Review of a minibinder against NADH-quinone oxidoreductase subunit C

The target was NADH-quinone oxidoreductase subunit C from Chloroflexota: MTQNPSSNPQDKQGNNEQPLPIINTLQEIIPGAIEEVTVFRGETTIVVPVDRLIDIARTLRDNPAMQFNYLVDVTAVDWLGRTPRFDVVYHLYSIPLNHAIRMKVRVDDGQHVPSLTGLWELANWGERETYDMFGIVFEGHPDLRRILLPEDWQDGFPLRKDFPIGGYGIWAAENVPFR

The starting design was a 94-residue minibinder: SDDDDDLKEAAEDALDDWISAIENPVEITTTKMGQAARIAAAIAKNAGKQSEENLEKDVDMYKKFIEVFPQQVEDMLDGIEKRKEEFEEALENL

This is the structural model for those sequences.
């Protein structure tokens, strides 16, 4: 309970403009861990350096104030024209503490991302899907191969923004057909 | 604070915690079930186009998800009940 808090309706909305308190703790434990923080509609997003990803992820999973024990999703966004080109986005949830965070790393085409399969077993599928759709390589993944597209797919990565409409040939009618 | 403003704020915070404890698991479960469905469809669609070893690995990984997911849902339901109890206690203090 905070002393002398505002009791007006703005207090019900105040957390959608404030990041999770654990952000300060993360920066104390790992100085330089966070390149950016944004909050949108109560959701905290952090951007972290790719070379610190494993240490930051382990802290998020294991620190008693954080306890992010559930990796909900691994995705990517292609910002064609930006350098670094890709965001890799992790959606993490703490079942015991009921809080969520989005964590991003920024990488260029050809730059590897450390695999998080050593921290969350469920990263396995998400990293494979991200590889399959964007071509982002997860260093240390135990079995990085296509999972949504057929094994003999040769036509690149269909969620890249420079992937041609209709594909590159014999695979055009089959690009991501079950989406 | 004047009168009961602090107690009202605590009750509102506890209600928000309870609502989010319902909403977050619903969103997460929906996301995971959608992923599981498209992976299952892909395994089935591609079964004739990959080695037996790779098919077995993919099926085994899917089975592991099915084995662990119910406990994760149970843990989330426990969290909902906990936050409900915290809200009810906050109401009793008004």
């Amino acid at each position: 309970m905070t002393q002398n808090p505002s009791s007006n309706p703005q207090d019900k909305q105040g957390n959608n403009e404030q990041p999770l308190p654990i952000i300060n703790t993360l920066q104390e434990i790992i100085p330089g861990a966070i390149e950016e923080v944004t909050v949108f509609r109560g959701e905290t997003t952090i951007v972290v350096p790719v070379d610190r990803l494993i240490d930051i992820a382990r802290t998020l999973r294991d620190n008693p104030a954080m306890q992010f024990n559930y990796l909900v999703d691994v995705t990517a966004v292609d910002w064609l024209g930006r350098t670094p080109r890709f965001d890799v986005v992790y959606h993490l949830y703490s079942i015991p503490l009921n809080h969520a965070i989005r964590m991003k790393v920024r990488v260029d085409d050809g730059q590897h991302v450390p695999s998080l399969t050593g921290l969350w077993e469920l990263a396995n599928w998400g990293e494979r899907e991200t590889y399959d759709m964007f071509g982002i390589v997860f260093e240390g993944h135990p079995d990085l191969r296509r999972i949504l597209l057929p094994e003999d797919w040769q036509d690149g990565f269909p969620l890249r923004k420079d992937f041609p409409i209709g594909g590159y040939g014999i695979w055009a009618a089959e690009n991501v057909p079950f989406r | 604070s004047d009168d009961d403003d602090d107690l009202k704020e605590a009750a509102e915070d506890a209600l928000d915690d309870w609502i989010s404890a319902i909403e977050n698991p619903v969103e997460i479960t929906t996301t995971k079930m959608g992923q599981a469905a498209r992976i299952a469809a892909a395994i089935a669609k591609n079964a004739g186009k990959q080695s037996e070893e790779n098919l077995e690995k993919d099926v085994d990984m899917y089975k592991k998800f099915i084995e662990v997911f119910p406990q994760q849902v149970e843990d989330m339901l426990d969290g909902i009940e906990k936050r409900k109890e915290e809200f009810e206690e906050a109401l009793e203090n008004l």

Two binder helices lay across a site centered on the target's Trp125. To one side were Tyr70, Val72, Tyr93 and Asn98, and to the other the charged Arg128, Glu129 and Arg145 and a loop bearing Ile147 and Leu148. All structures and binding outcomes here were computed predictions, not measurements.

Round 1 tried Q35R/Q72V. Binder Gln35 had rested on target Trp125, and binder Gln72 had hydrogen-bonded to target Tyr70. The pair seemed to leave predicted affinity far lower. The variant could not be placed reliably, so no contacts explained the loss.

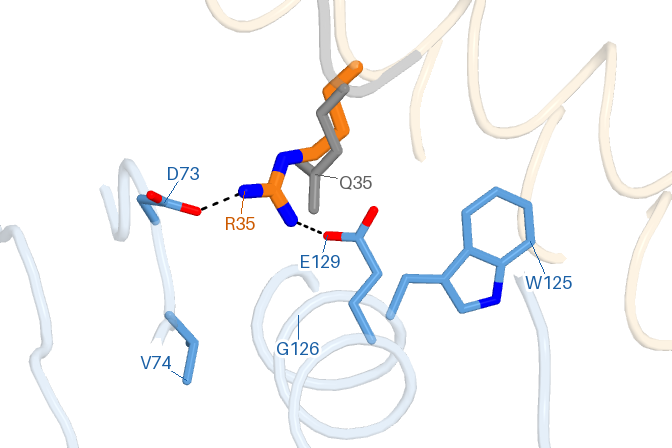
Q35R near target Asp73, Trp125 and Glu129, with the old side chain gray, the new one orange and target residues blue. Only one of the repeated predictions is pictured each time, with dashes for its possible hydrogen bonds; the text follows the consensus of the predictions, so the two can differ.

Round 2 applied A10W/P25Y to the starting design. Binder Ala10 had made no stable contact, and Pro25 had grazed target Tyr93. Predicted binding improved greatly, and this became the running best. Neither new ring held a target contact, although binder Asp17 gained hydrogen bonds to target Asn98. Removing a proline may have regularized the first helix, but neither change was tested alone.

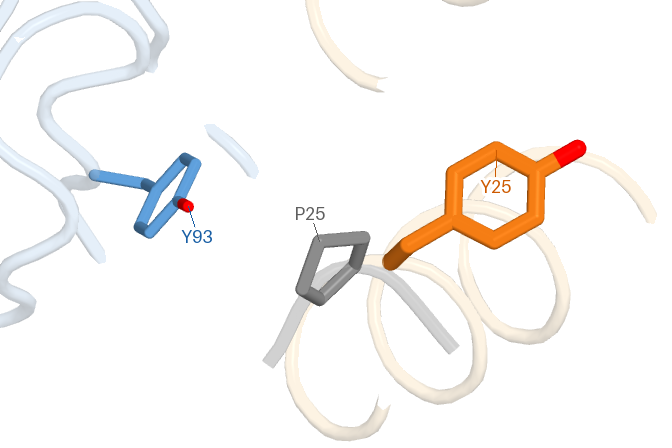
P25Y beside target Tyr93.

Round 3 tested E23D/N24P. Binder Glu23 had no regular partner, while Asn24 had touched target Tyr93 and hydrogen-bonded to Asn98. Against the running best, the variant ranked far lower for predicted binding. Pro24 still met Tyr93, but the binder shifted, and its positions 17 and 24 both lost their bonds to Asn98. Proline lacks the side-chain amide and probably also distorted the helix.

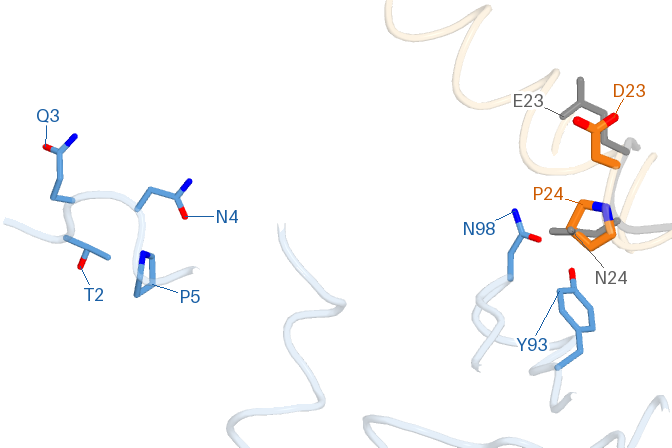
E23D/N24P with target Tyr93, Asn98 and N-terminal residues.

Round 4 introduced M61D/K64Y/Q72V. Binder Met61 had lain against target Asn124 and Trp125, Lys64 had formed a salt bridge with target Glu121, and Gln72 had bonded to target Tyr70. Modelled affinity appeared higher, and all three changes joined the running best. Asp61 hydrogen-bonded to Asn124, Tyr64 did so to Glu121, and the new valine packed against Tyr70. Any of these could have helped. That valine was tolerated here cast suspicion on Q35R in round 1.

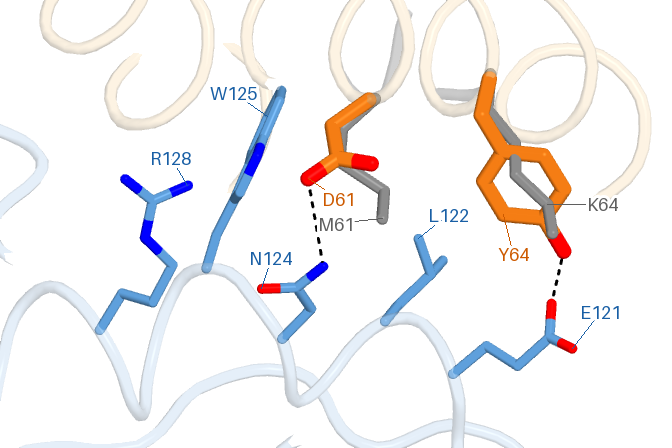
M61D/K64Y facing target Glu121, Asn124 and Trp125.

Round 5 tried K49E/Q50H/Y62R. Binder Lys49 had touched target Pro150, Gln50 had brushed target Arg145 and Glu151, and Tyr62 had leaned on target Trp125. Computed binding worsened sharply, and no dependable arrangement emerged. Replacing an aromatic neighbor of Trp125 with a charge was one plausible cause, and putting glutamate near target Glu151 was another.

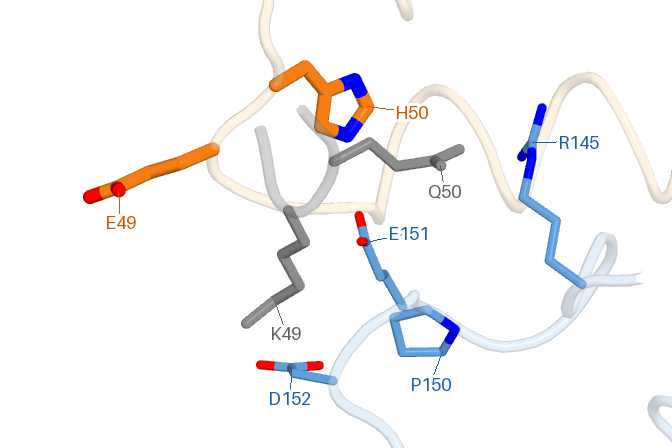
K49E/Q50H laid onto the earlier design's pose, near target Arg145, Pro150, Glu151 and Asp152.

Round 6 made E27A/R38E/A42L. Binder Glu27 had skimmed target His91, Arg38 had paired with target Glu129, and both Arg38 and Ala42 had contacted target Leu148. The variant ranked far below the running best for predicted binding. Leu42 kept its contact, but Glu38 lost the salt bridge and scarcely reached Leu148. Turning attraction to Glu129 into repulsion was the likeliest cost.

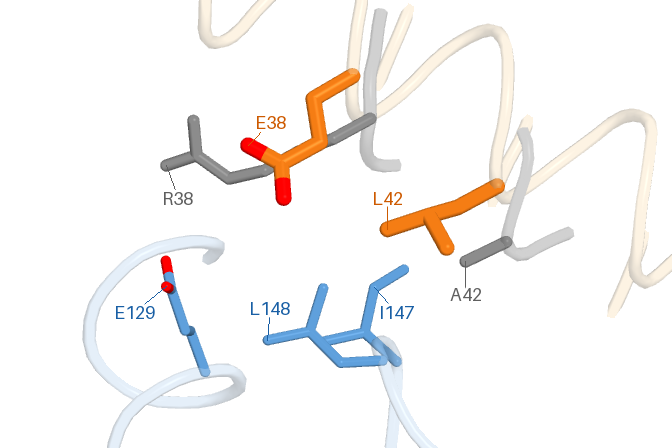
R38E/A42L beside target Glu129, Ile147 and Leu148.

Round 7 tested I39T/N46Q. Binder Ile39 had spanned target Trp125 and Ile147, while Asn46 had bonded to the target's Leu148 backbone and touched Pro150. Expected affinity came out far lower. The binder shifted, with Thr39 retaining only Trp125 and Gln46 just grazing the target loop. A smaller, more polar residue at 39 may have suited this hydrophobic patch poorly, though the glutamine could also have contributed.

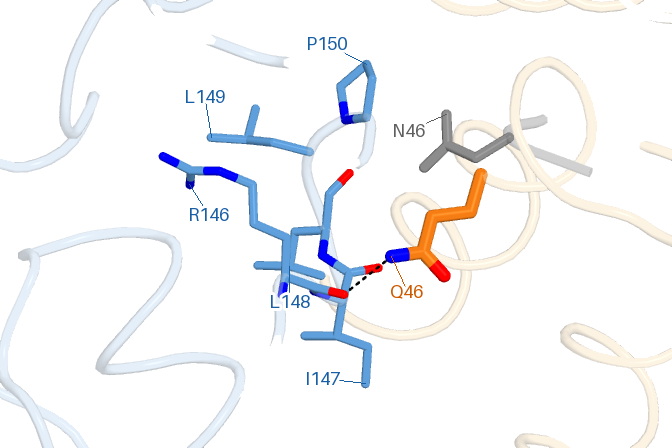
N46Q along the target loop from Arg146 to Pro150.

Round 8 tried N54D/Y64K/V72M. Binder Asn54, Tyr64 and Val72 had contacted target Arg145, Glu121 and Tyr70, respectively. Predicted binding worsened. Asp54 added a salt bridge to Arg145 and Met72 stayed on Tyr70, but Lys64 hardly reached Glu121, and binder Ile28 and Lys32 came off Tyr70. Those losses may have outweighed the new charge pair.

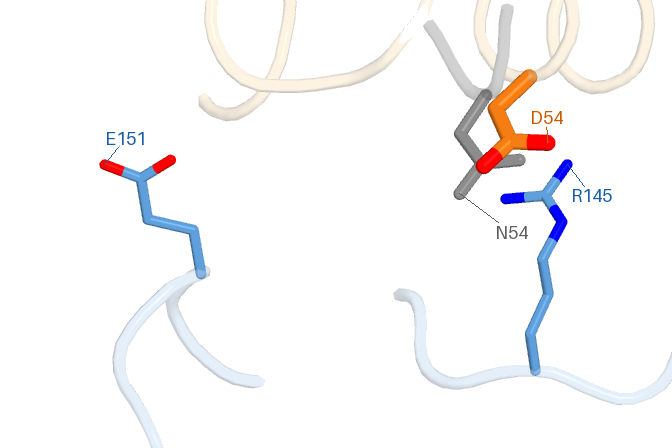
N54D with target Arg145 and Glu151.

Round 9 made I39V/N46Y, again replacing the binder's isoleucine on target Trp125 and Ile147 and its asparagine on target Leu148 and Pro150. The variant ranked about equal to the running best for predicted binding and was not kept. Val39 held both hydrophobic partners, while Tyr46 traded the backbone bond for packing on target Leu149 and Pro150. Since valine and threonine are similar in size, the contrast with round 7 suggested that nonpolar character mattered at 39, although position 46 also differed.

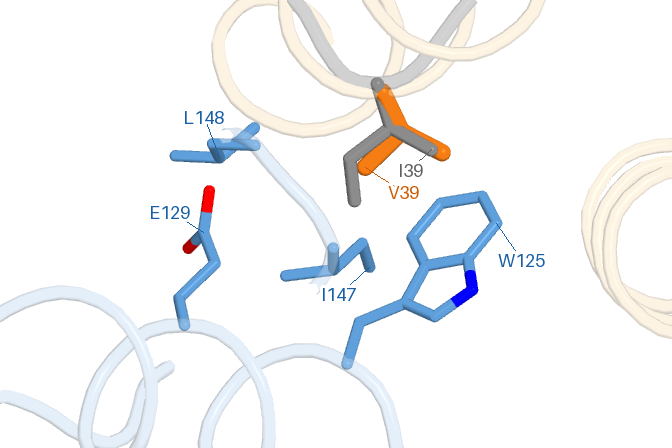
I39V among target Trp125, Glu129, Ile147 and Leu148.

Round 10 tested A21H/D61Y. Binder Ala21 had lightly touched target Asn98, and Asp61 had bonded to target Asn124. The changes seemed to leave modelled affinity much lower. His21 packed against Asn98 and Tyr61 against Asn124 and Trp125, but the Asn124 bond vanished, as did binder Asp17's bonds to Asn98. The added bulk probably displaced useful polar contacts.

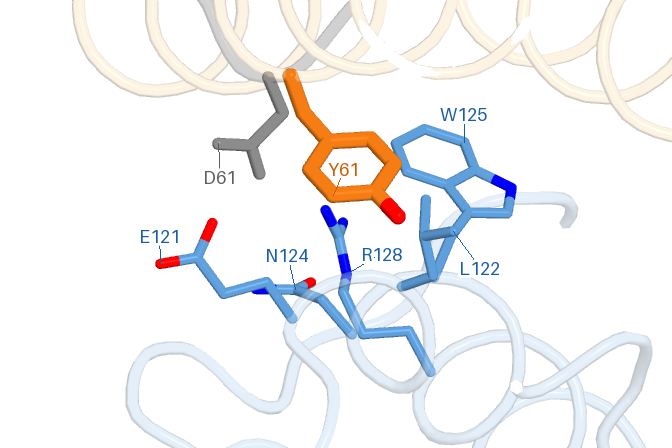
D61Y near target Asn124, Trp125 and Arg128.

Round 11 introduced S20Q/Q35N. Binder Ser20 had brushed target Asn98, while Gln35 had packed against target Trp125 and hydrogen-bonded to Glu129. Computed binding fell steeply. Gln20 remained marginal, and Asn35 lost both partners, only skimming target Val72 and Asp73. Asparagine, one methylene shorter, presumably could not span the gap.

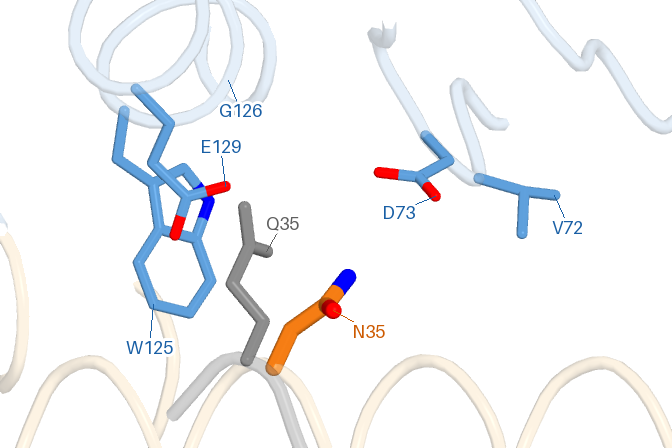
Q35N with target Val72, Asp73, Trp125 and Glu129.

Round 12 tried F65L/R83K. Binder Phe65 had rested on target Trp125, and Arg83 had bonded to the target's Pro96 backbone while touching Asn98. The variant ranked below the running best for predicted binding. Leu65 still met Trp125, but Lys83 lost the bond and most of its Asn98 contact. Arginine's reach, the aromatic ring or both may have been missed.

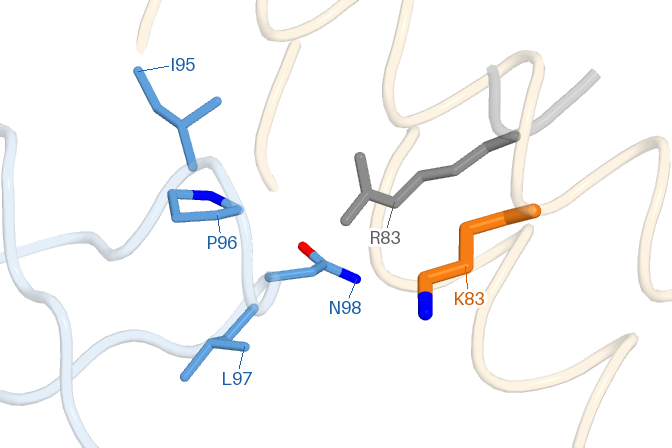
R83K beside target Ile95, Pro96, Leu97 and Asn98.

Round 13 made N54D/D58S/F69L. Binder Asn54 had engaged target Arg145, Asp58 had formed salt bridges with target Arg128 and Arg145, and Phe69 had grazed target Tyr70. Predicted affinity appeared far lower. Ser58 and Leu69 made no lasting contact, and Asp54 now lay against target Glu151. Losing the acid between two arginines probably mattered most, even though binder Asp61 picked up Arg145.

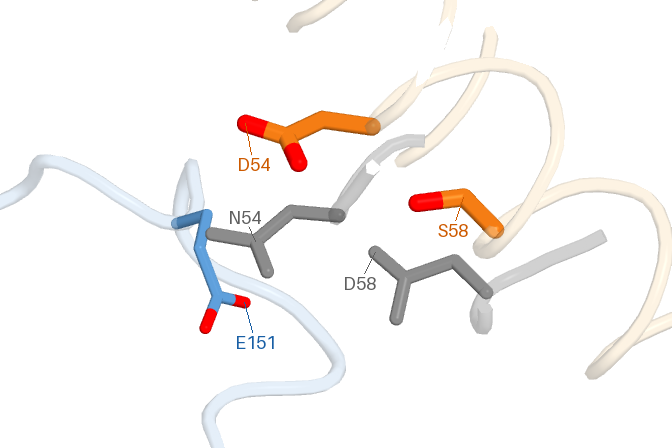
N54D/D58S near target Glu151, with the old binder laid onto the new pose.

Round 14 tested D17N/I19L/K32L. Binder Asp17 had bonded to target Asn98, Ile19 had no consistent contact, and Lys32 had lain on target Tyr70 while bonding to the target's Val72 backbone. Modelled binding worsened. Asn17 kept only the backbone bond to Asn98, Leu19 stayed uninvolved, and Leu32 scarcely met Tyr70. Lost hydrogen bonds at 17 and 32 offered a likely explanation.

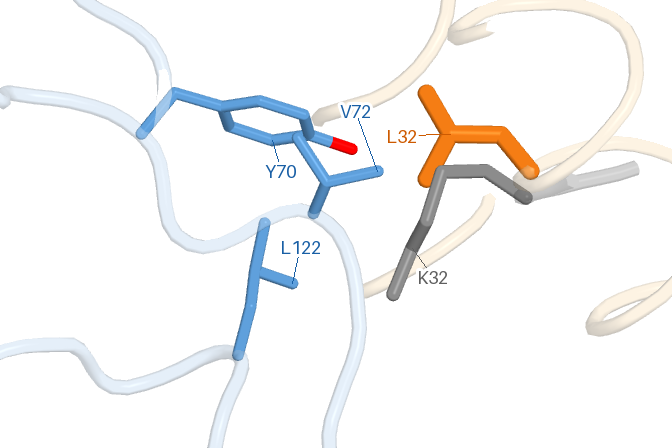
K32L near target Tyr70, Val72 and Leu122.

Round 15 tried A36L/I39S. Binder Ala36 had brushed target Trp125, and Ile39 had packed against both that ring and target Ile147. Compared with the running best, the variant ranked lower for predicted binding. Leu36 found no stable partner and Ser39 lost Ile147, again consistent with a preference for a nonpolar residue at 39.

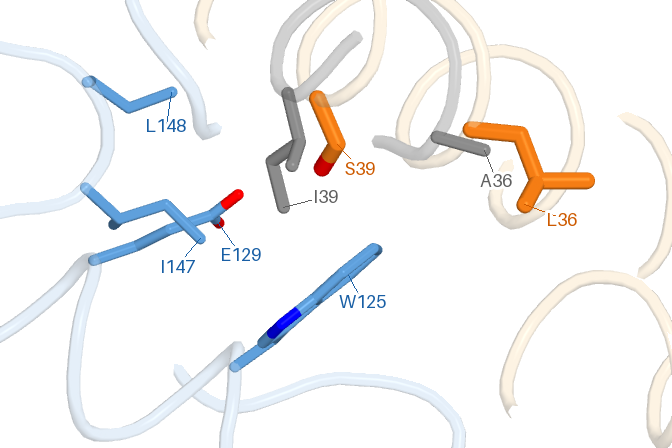
A36L/I39S with target Trp125, Glu129, Ile147 and Leu148.

The best design overall came from round 4, carried A10W/P25Y/M61D/K64Y/Q72V, and ranked far above the start for predicted binding, with a confidently modelled interface: SDDDDDLKEWAEDALDDWISAIENYVEITTTKMGQAARIAAAIAKNAGKQSEENLEKDVDDYKYFIEVFPQVVEDMLDGIEKRKEEFEEALENL

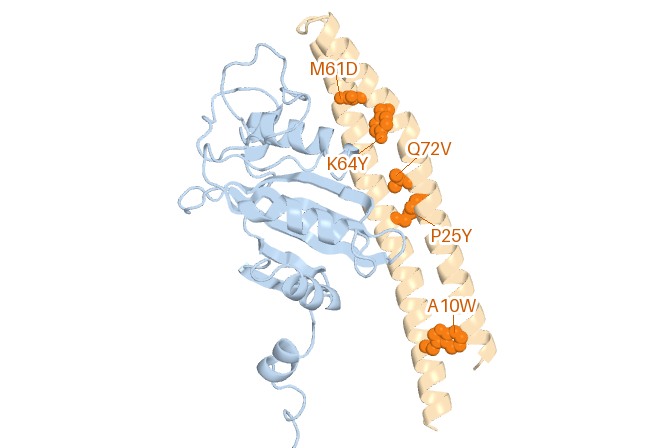
The whole final complex, with the target pale blue, the binder pale orange and side chains that differ from the start as orange spheres.

Because changes always came in groups, the preferences at single positions remained inferences. The predictions favored surrounding target Trp125 with binder Gln35, a nonpolar isoleucine or valine at 39, and aromatics at 62 and 65. They also favored complementary charges, with binder Arg38 facing target Glu129 and binder Asp58 facing target Arg128 and Arg145. Binder Asp17, Asn24 and Arg83 supplied hydrogen bonds around target Asn98, and binder Lys32 reached the target's Val72 backbone. The binder's Asp61, Tyr64 and Val72 were favored as a set, as were Trp10 and Tyr25, while position 46 tolerated tyrosine. The predictions argued against proline in the middle of the first helix, reversing or removing the charges at 38 and 58, changing the reach of Gln35, small polar residues at 39, and adding rings at 21 and 61 together.